# Mutating a nanobody against the quinol monooxygenase YgiN

The target was YgiN from Negativicutes: MNGIALEQKDKGVGKVVYMHRYEVIPEKLAKYQKLATQEARRAVNEDDGVLGMFVTAEHDAPNVIHTMEIYRDREAFEKYQASEACQTYMMEVMPMFSMTHMVENMPGNIVLSDKGIHKRLVTKD

The starting binder was a 115-residue nanobody: QVQLQESGGGLVQPGGSLRLSCAASGSVFSLILLGWYRQPPGKQREWVATISNKYITKYADSVKGRFAISRDNAKNTVYLQMNDLKPEDTAVYYCNAYLLGPFSWGQGTQVTVSS

Here is the predicted structure of the unmutated complex.
Amino acid sequence: MNGIALEQKDKGVGKVVYMHRYEVIPEKLAKYQKLATQEARRAVNEDDGVLGMFVTAEHDAPNVIHTMEIYRDREAFEKYQASEACQTYMMEVMPMFSMTHMVENMPGNIVLSDKGIHKRLVTKD
Amino acid sequence: QVQLQESGGGLVQPGGSLRLSCAASGSVFSLILLGWYRQPPGKQREWVATISNKYITKYADSVKGRFAISRDNAKNTVYLQMNDLKPEDTAVYYCNAYLLGPFSWGQGTQVTVSS
Repeated sequence: MNGIALEQKDKGVGKVVYMHRYEVIPEKLAKYQKLATQEARRAVNEDDGVLGMFVTAEHDAPNVIHTMEIYRDREAFEKYQASEACQTYMMEVMPMFSMTHMVENMPGNIVLSDKGIHKRLVTKD
Repeated sequence: QVQLQESGGGLVQPGGSLRLSCAASGSVFSLILLGWYRQPPGKQREWVATISNKYITKYADSVKGRFAISRDNAKNTVYLQMNDLKPEDTAVYYCNAYLLGPFSWGQGTQVTVSS
């Protein structure tokens, strides 16, 4: 396999995935959760190029939030990021983050499959 | 990925003014949400101000009426005008750009307010 060819195909066709880690000021956590879940639901339901937005909290430190955002392509990502909805949401939640544990962004990942979200593992317990 | 470079810090007396600048690299500057944070000595980094791509601004209560964030999209630069500076404003000031991959931070610029 030519490494250049794989990278070019993924960037020109594949979905854009970002992962973030935030630390939320504990006294603002309940409000953050409400706003984040509302915007995640709205974006997936209403913004065509937003394929998924997952918001999770660490079990033993629920103010530490991990998100995974999935976009159809880079154009869809940039369109959402520039949208009034995203800007308004981020303006509201940015003051709620603690900056001791840096907000971590992961660069867009290479998508190895474009067939959609796979099923959960067969066994749950 | 956006690279950020802060400048304009320095030593100033209480009541003085400083203007911080943050130059950004990248072709999508006009689309992104920009902000300023600061880290006072021995304390956690804290949010100061944010400006949207439509020039809507928001400020921490501790700086409202004294600080003004602005942006010049033609120069890929965000500014923080700081007036009526107080000793508690002493900190390393960082700009950031949320929207372009890694949550980008500059190296910071020191502001010291002392008599």

The site centered on a target helix bearing Gln87, Met90, Met91 and Met94, with Glu84 and Glu92 supplying negative charge. It extended to Phe77 and Gln81, the strand residues Tyr18, His20 and Tyr22, and a loop running from Ser98 to Asn105. Numbering is sequential along each chain and follows no antibody scheme.

All structures and changes in binding were computed rather than measured. Each variant was compared with its parent, the best design up to that point, and only an improvement replaced the parent.

## Aspartate in place of Tyr98

Binder Tyr98, in CDR3, rested against target Met90. Aspartate here appeared to impair predicted binding severely. It found no stable partner, and the binder shifted, losing contacts with target Ala82. A short, charged side chain was probably a poor neighbor for methionine.

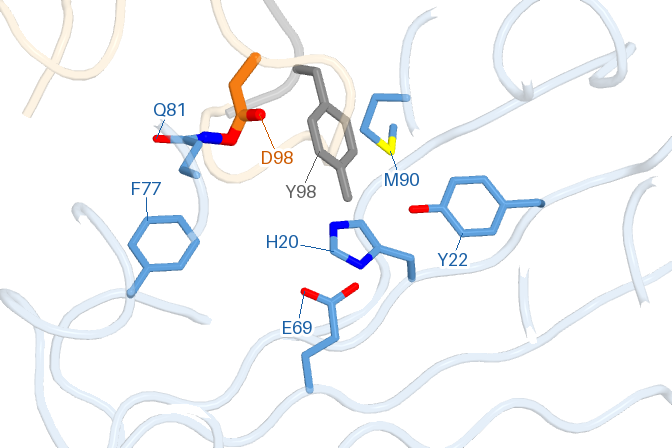
Aspartate (orange) in place of binder Tyr98 (gray), with target residues including Gln81 and Met90 in blue. In every panel, a dashed line is a polar contact in that particular model; the description keeps to bonds found in a majority of the models.

## Valine in place of Lys58

In CDR2, Lys58 lay against target Met91 and formed a salt bridge with target Glu92. The prediction for valine was unfavorable. It preserved the methionine contact but could not pair with the glutamate, which likely accounted for the loss.

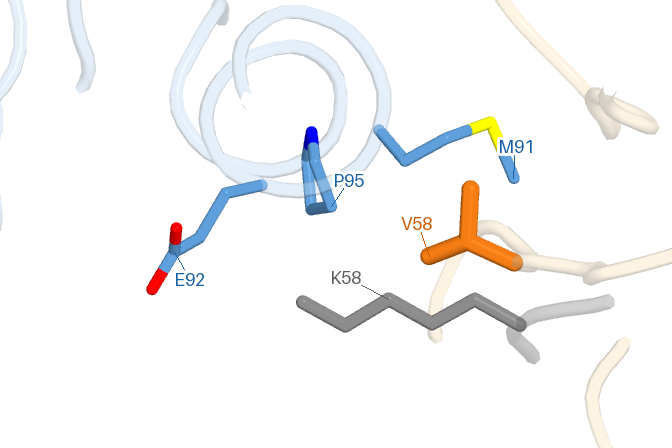
Valine in place of Lys58, with target Met91, Glu92 and Pro95.

## Threonine in place of Ser52

Ser52 of CDR2 touched target Gln87. The computed effect of threonine was weaker binding. It reached target Met91 as well as Gln87, so the contacts did not explain the decline.

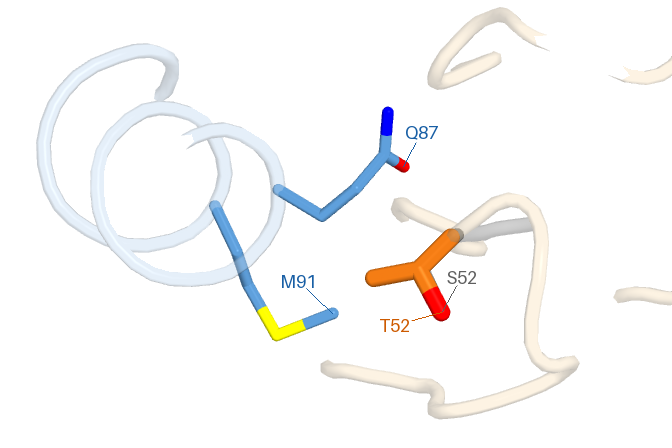
Threonine in place of Ser52, with target Gln87 and Met91.

## Glutamate in place of Pro102

Pro102 of CDR3 only grazed target Pro107. With glutamate here, the binder was predicted to bind more strongly, and this variant became the parent. Glu102 lay against target Asn105, binder Tyr98 and Gly101 gained hydrogen bonds to target Gln81, and binder Phe103 reached target Tyr22. No salt bridge appeared, so removing the rigid proline may simply have let the loop settle.

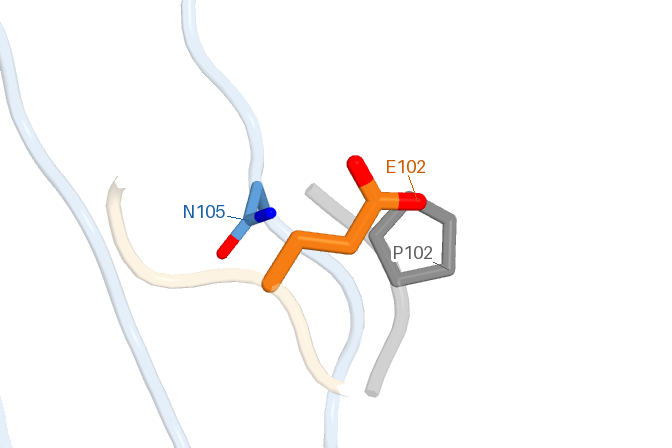
Glutamate in place of Pro102 beside target Asn105, with the old binder superimposed on the new pose.

## Alanine in place of Gly101

The backbone of binder Gly101 hydrogen-bonded to target His20 and Gln81. Alanine was expected to strengthen binding and was carried forward. Both bonds survived, and the residue now met target Tyr18 and Phe77. Its methyl group probably filled a small space beside these rings, and may also have steadied the loop.

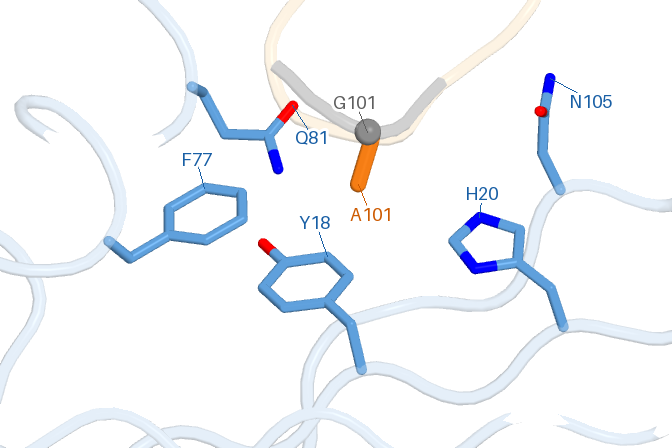
Alanine in place of Gly101, with target Tyr18, His20, Phe77 and Gln81.

## Threonine, lysine and glutamine in place of Ile32, Ser52 and Asn53

Binder Ile32 had no lasting contact, Ser52 now only brushed the target, and Asn53 hydrogen-bonded to target Ala82 and Gln87. With all three mutations made, modelled binding was essentially untouched. Binder Lys52 gained a salt bridge to target Glu84 and a hydrogen bond to target Thr88, but Gln53 lost the asparagine's bonds. Gain and loss may have cancelled.

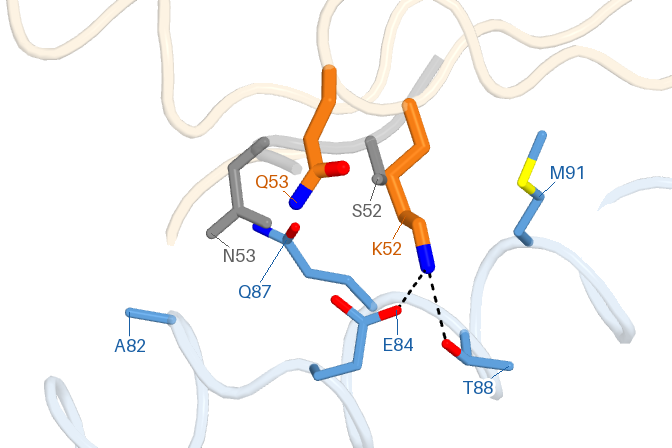
Lysine and glutamine in place of Ser52 and Asn53, with target Ala82, Glu84, Gln87 and Thr88.

## Asparagine in place of Leu100

Leu100 of CDR3 lay across target Phe77, Glu78 and Gln81. Asparagine appeared to have little effect on predicted binding. Only the Phe77 contact remained, suggesting that the other two contributed little.

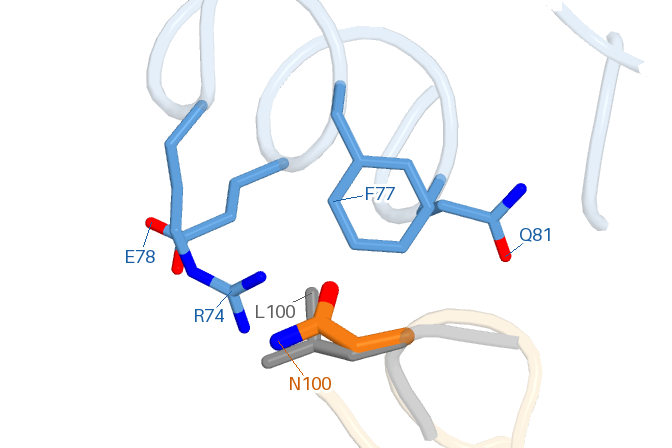
Asparagine in place of Leu100, with target Phe77, Glu78 and Gln81.

## Leucine in place of Thr57

Binder Thr57 made glancing contact with target Met91. The prediction for leucine was neutral. It engaged the methionine no better, probably because this position lay at the margin of the interface.

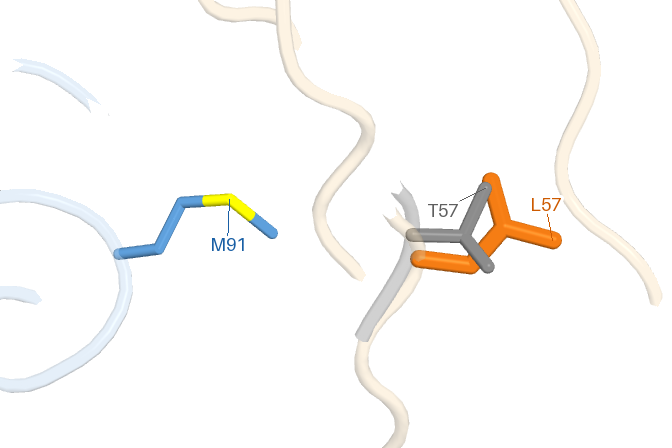
Leucine in place of Thr57, with target Met91.

## Asparagine in place of Tyr98

Binder Tyr98 now hydrogen-bonded to target Gln81 besides touching target Met90. The computed effect of asparagine was weaker binding. It lost the hydrogen bond and scarcely reached Met90. Like aspartate, it was probably too short to span the polar and nonpolar partners that tyrosine served together.

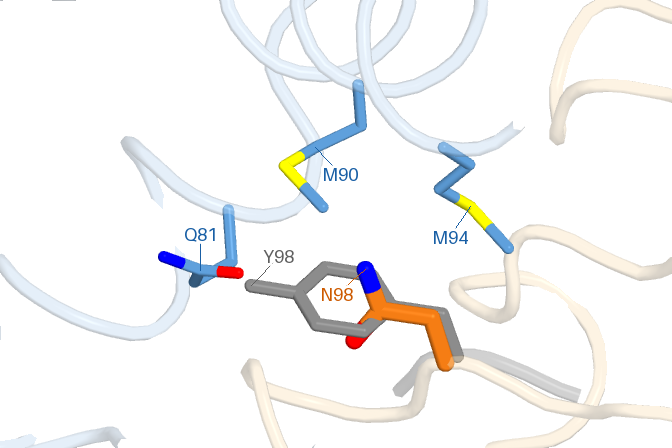
Asparagine in place of Tyr98, with target Gln81, Met90 and Met94.

## Arginine in place of Asn53

Binder Asn53 hydrogen-bonded to target Gln87 and the backbone of target Ala82. With arginine here, the binder was predicted to bind about as strongly. Arginine retained the bond to Ala82 and lay against both residues, perhaps offsetting the lost bond to Gln87.

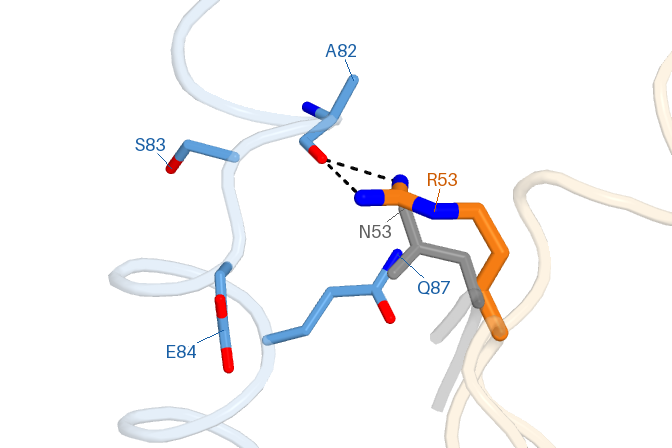
Arginine in place of Asn53, with target Ala82, Glu84 and Gln87.

## Alanine, proline and leucine in place of Leu31, Asn96 and Ala101

Binder Leu31 made a backbone hydrogen bond to target Gln87, binder Asn96 skimmed target Met94, and binder Ala101 sat against target Tyr18 and Phe77. The combination was expected to weaken binding greatly. The binder shifted, Leu101 lost the alanine's packing and backbone bonds, and neighboring CDR3 contacts disappeared. Leucine may have been too bulky, or proline may have distorted the loop's base, but neither was tested alone.

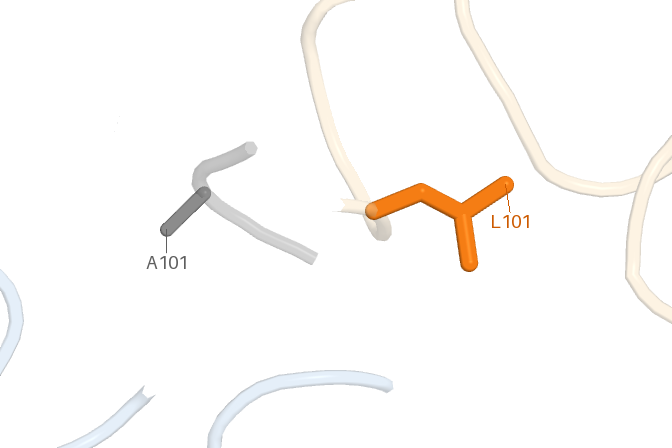
Leucine in place of Ala101, with the old binder superimposed on the new pose and no target residue near enough to draw.

## Arginine, phenylalanine and valine in place of Ser52, Tyr98 and Phe103

Binder Ser52 made only light contact, while Tyr98 bonded to target Gln81. Binder Phe103 nestled among target Tyr22, Met90, Met94 and Val103. With these mutations made, modelled binding was compromised. Binder Arg52 paired with target Glu84, but Phe98 lacked the hydroxyl for Gln81, and the new valine touched only target Val103. The CDR3 losses probably outweighed the salt bridge.

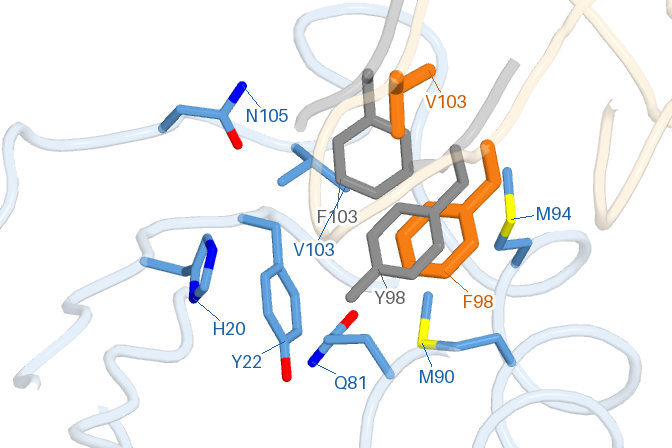
Phenylalanine and valine in place of Tyr98 and Phe103, with target Tyr22, Gln81, Met90 and Met94.

## Lysine, serine and arginine in place of Leu31, Asn53 and Ile56

Binder Leu31 and Asn53 both hydrogen-bonded to target Gln87, whereas binder Ile56 hardly reached target Met91. Together the mutations appeared to improve predicted binding, and all three passed into the parent.

Arg56 formed a salt bridge with target Glu84, hydrogen-bonded to target Thr88 and lay along Met91. Binder Lys31 and Ser53 maintained bonds to Gln87. Engaging Glu84 while still holding Gln87 plausibly explained the gain, although no single mutation could be credited.

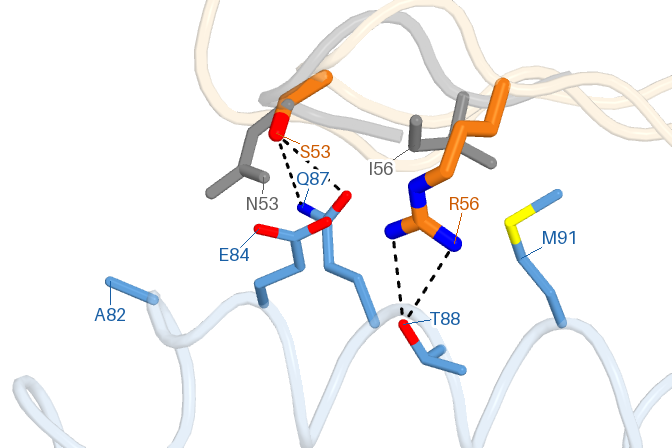
Serine and arginine in place of Asn53 and Ile56, with target Glu84, Gln87, Thr88 and Met91.

## Phenylalanine, glutamine and proline in place of Leu33, Arg56 and Ala101

Leu33 of CDR1 touched target Met90 and Met91, binder Arg56 paired with target Glu84, and binder Ala101 bonded to target His20 and Gln81. The prediction for this set was strongly unfavorable. Phe33 touched more of the helix, but Gln56 lost the salt bridge and Pro101, lacking an amide hydrogen, lost the Gln81 bond. Binder Phe103 also parted from target Met90 and Met94, possibly displaced by the new ring. Any of these could have contributed.

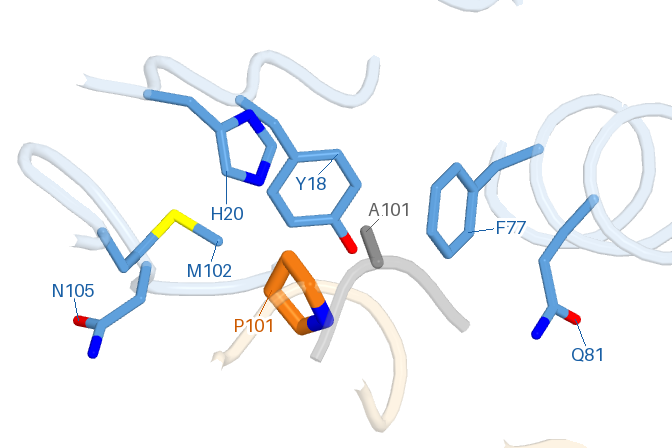
Proline in place of Ala101, with target Tyr18, His20, Gln81 and Asn105.

## Arginine in place of Glu102

Binder Glu102 rested against target Asn105. With arginine, computed binding became neither stronger nor weaker, and the contact persisted. Tolerance of the opposite charge supported the idea that the earlier gain here came from removing proline.

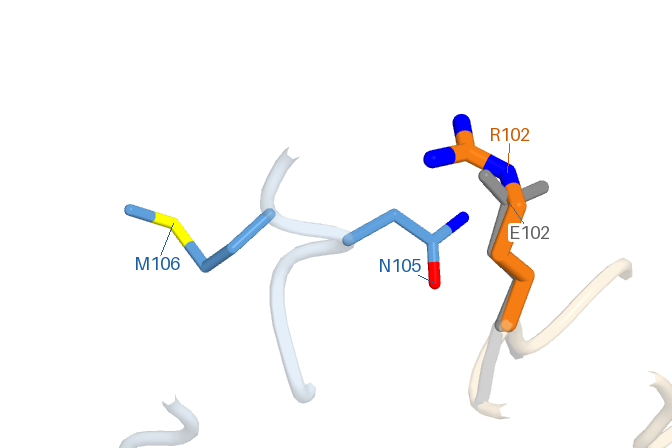
Arginine in place of Glu102, with target Asn105 and Met106.

## Arginine, proline and alanine in place of Lys31, Leu33 and Ser53

Binder Lys31 and Ser53 bonded to target Gln87, and binder Leu33 covered target Met90 and Met91. So mutated, the binder was predicted to bind far less strongly. Arg31 kept its backbone bond, but Pro33 left both methionines and Ala53 lost the serine's bonds. Binder Arg56 also lost its bonds to target Glu84 and Thr88. Proline may have disturbed the adjoining loops, though its effect was not isolated.

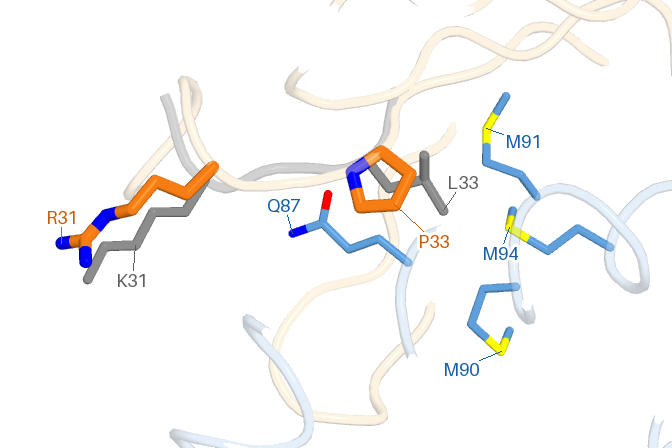
Arginine and proline in place of Lys31 and Leu33, with target Gln87, Met90 and Met91.

## Leucine, isoleucine and alanine in place of Ile32, Leu33 and Thr57

Binder Ile32 and Thr57 merely brushed the target, while Leu33 lay on target Met90 and Met91. With the three mutations made, modelled binding was compromised. Leu32 and Ala57 had no lasting contacts, and Ile33 met target Gln87 and Met94 instead. Binder Lys31 and Ser53 lost their backbone bonds to Gln87. Isoleucine, which branches nearer the backbone, may have fitted poorly, but the other mutations could have shared the cost.

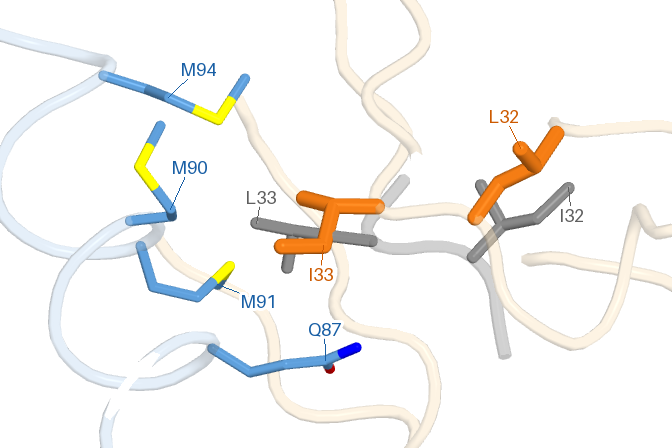
Leucine and isoleucine in place of Ile32 and Leu33, with target Gln87, Met90, Met91 and Met94.

## The resulting design

The best design overall was: QVQLQESGGGLVQPGGSLRLSCAASGSVFSKILLGWYRQPPGKQREWVATISSKYRTKYADSVKGRFAISRDNAKNTVYLQMNDLKPEDTAVYYCNAYLLAEFSWGQGTQVTVSS

It carried lysine in place of Leu31, serine in place of Asn53, arginine in place of Ile56, alanine in place of Gly101 and glutamate in place of Pro102. Its predicted binding was far better than that of the starting nanobody, and its interface was modelled with confidence.

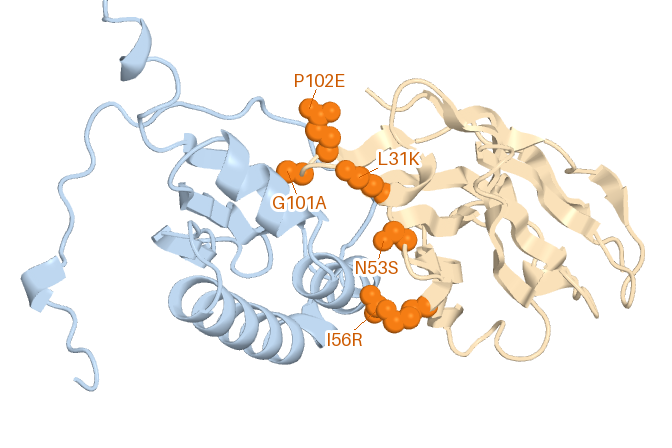
The final complex, with the target in pale blue, the binder in pale orange and the mutated side chains as orange spheres.

## What YgiN asked of a binder

The predictions favored nonpolar cover for the target's methionines, supplied by binder Leu33, Tyr98 and Phe103 with support from framework Tyr37 and Trp105. In CDR3 they favored tyrosine at 98, whose hydroxyl could reach target Gln81, and a small alanine at 101 with its backbone free to bond. Position 102 accepted either charge once proline was gone.

Around this core, the favored binder placed positive side chains at 56 and 58, opposite target Glu84 and Glu92, and held target Gln87 through the backbone at 31 and 53. Binder positions 57 and 100 tolerated the single mutations tried.

The predictions argued against short polar residues at binder position 98, valine at 58 and threonine at 52. Less certainly, since these came only in combinations, they also argued against replacing Leu33, shrinking Phe103, enlarging Ala101 or introducing proline at 33, 96 or 101.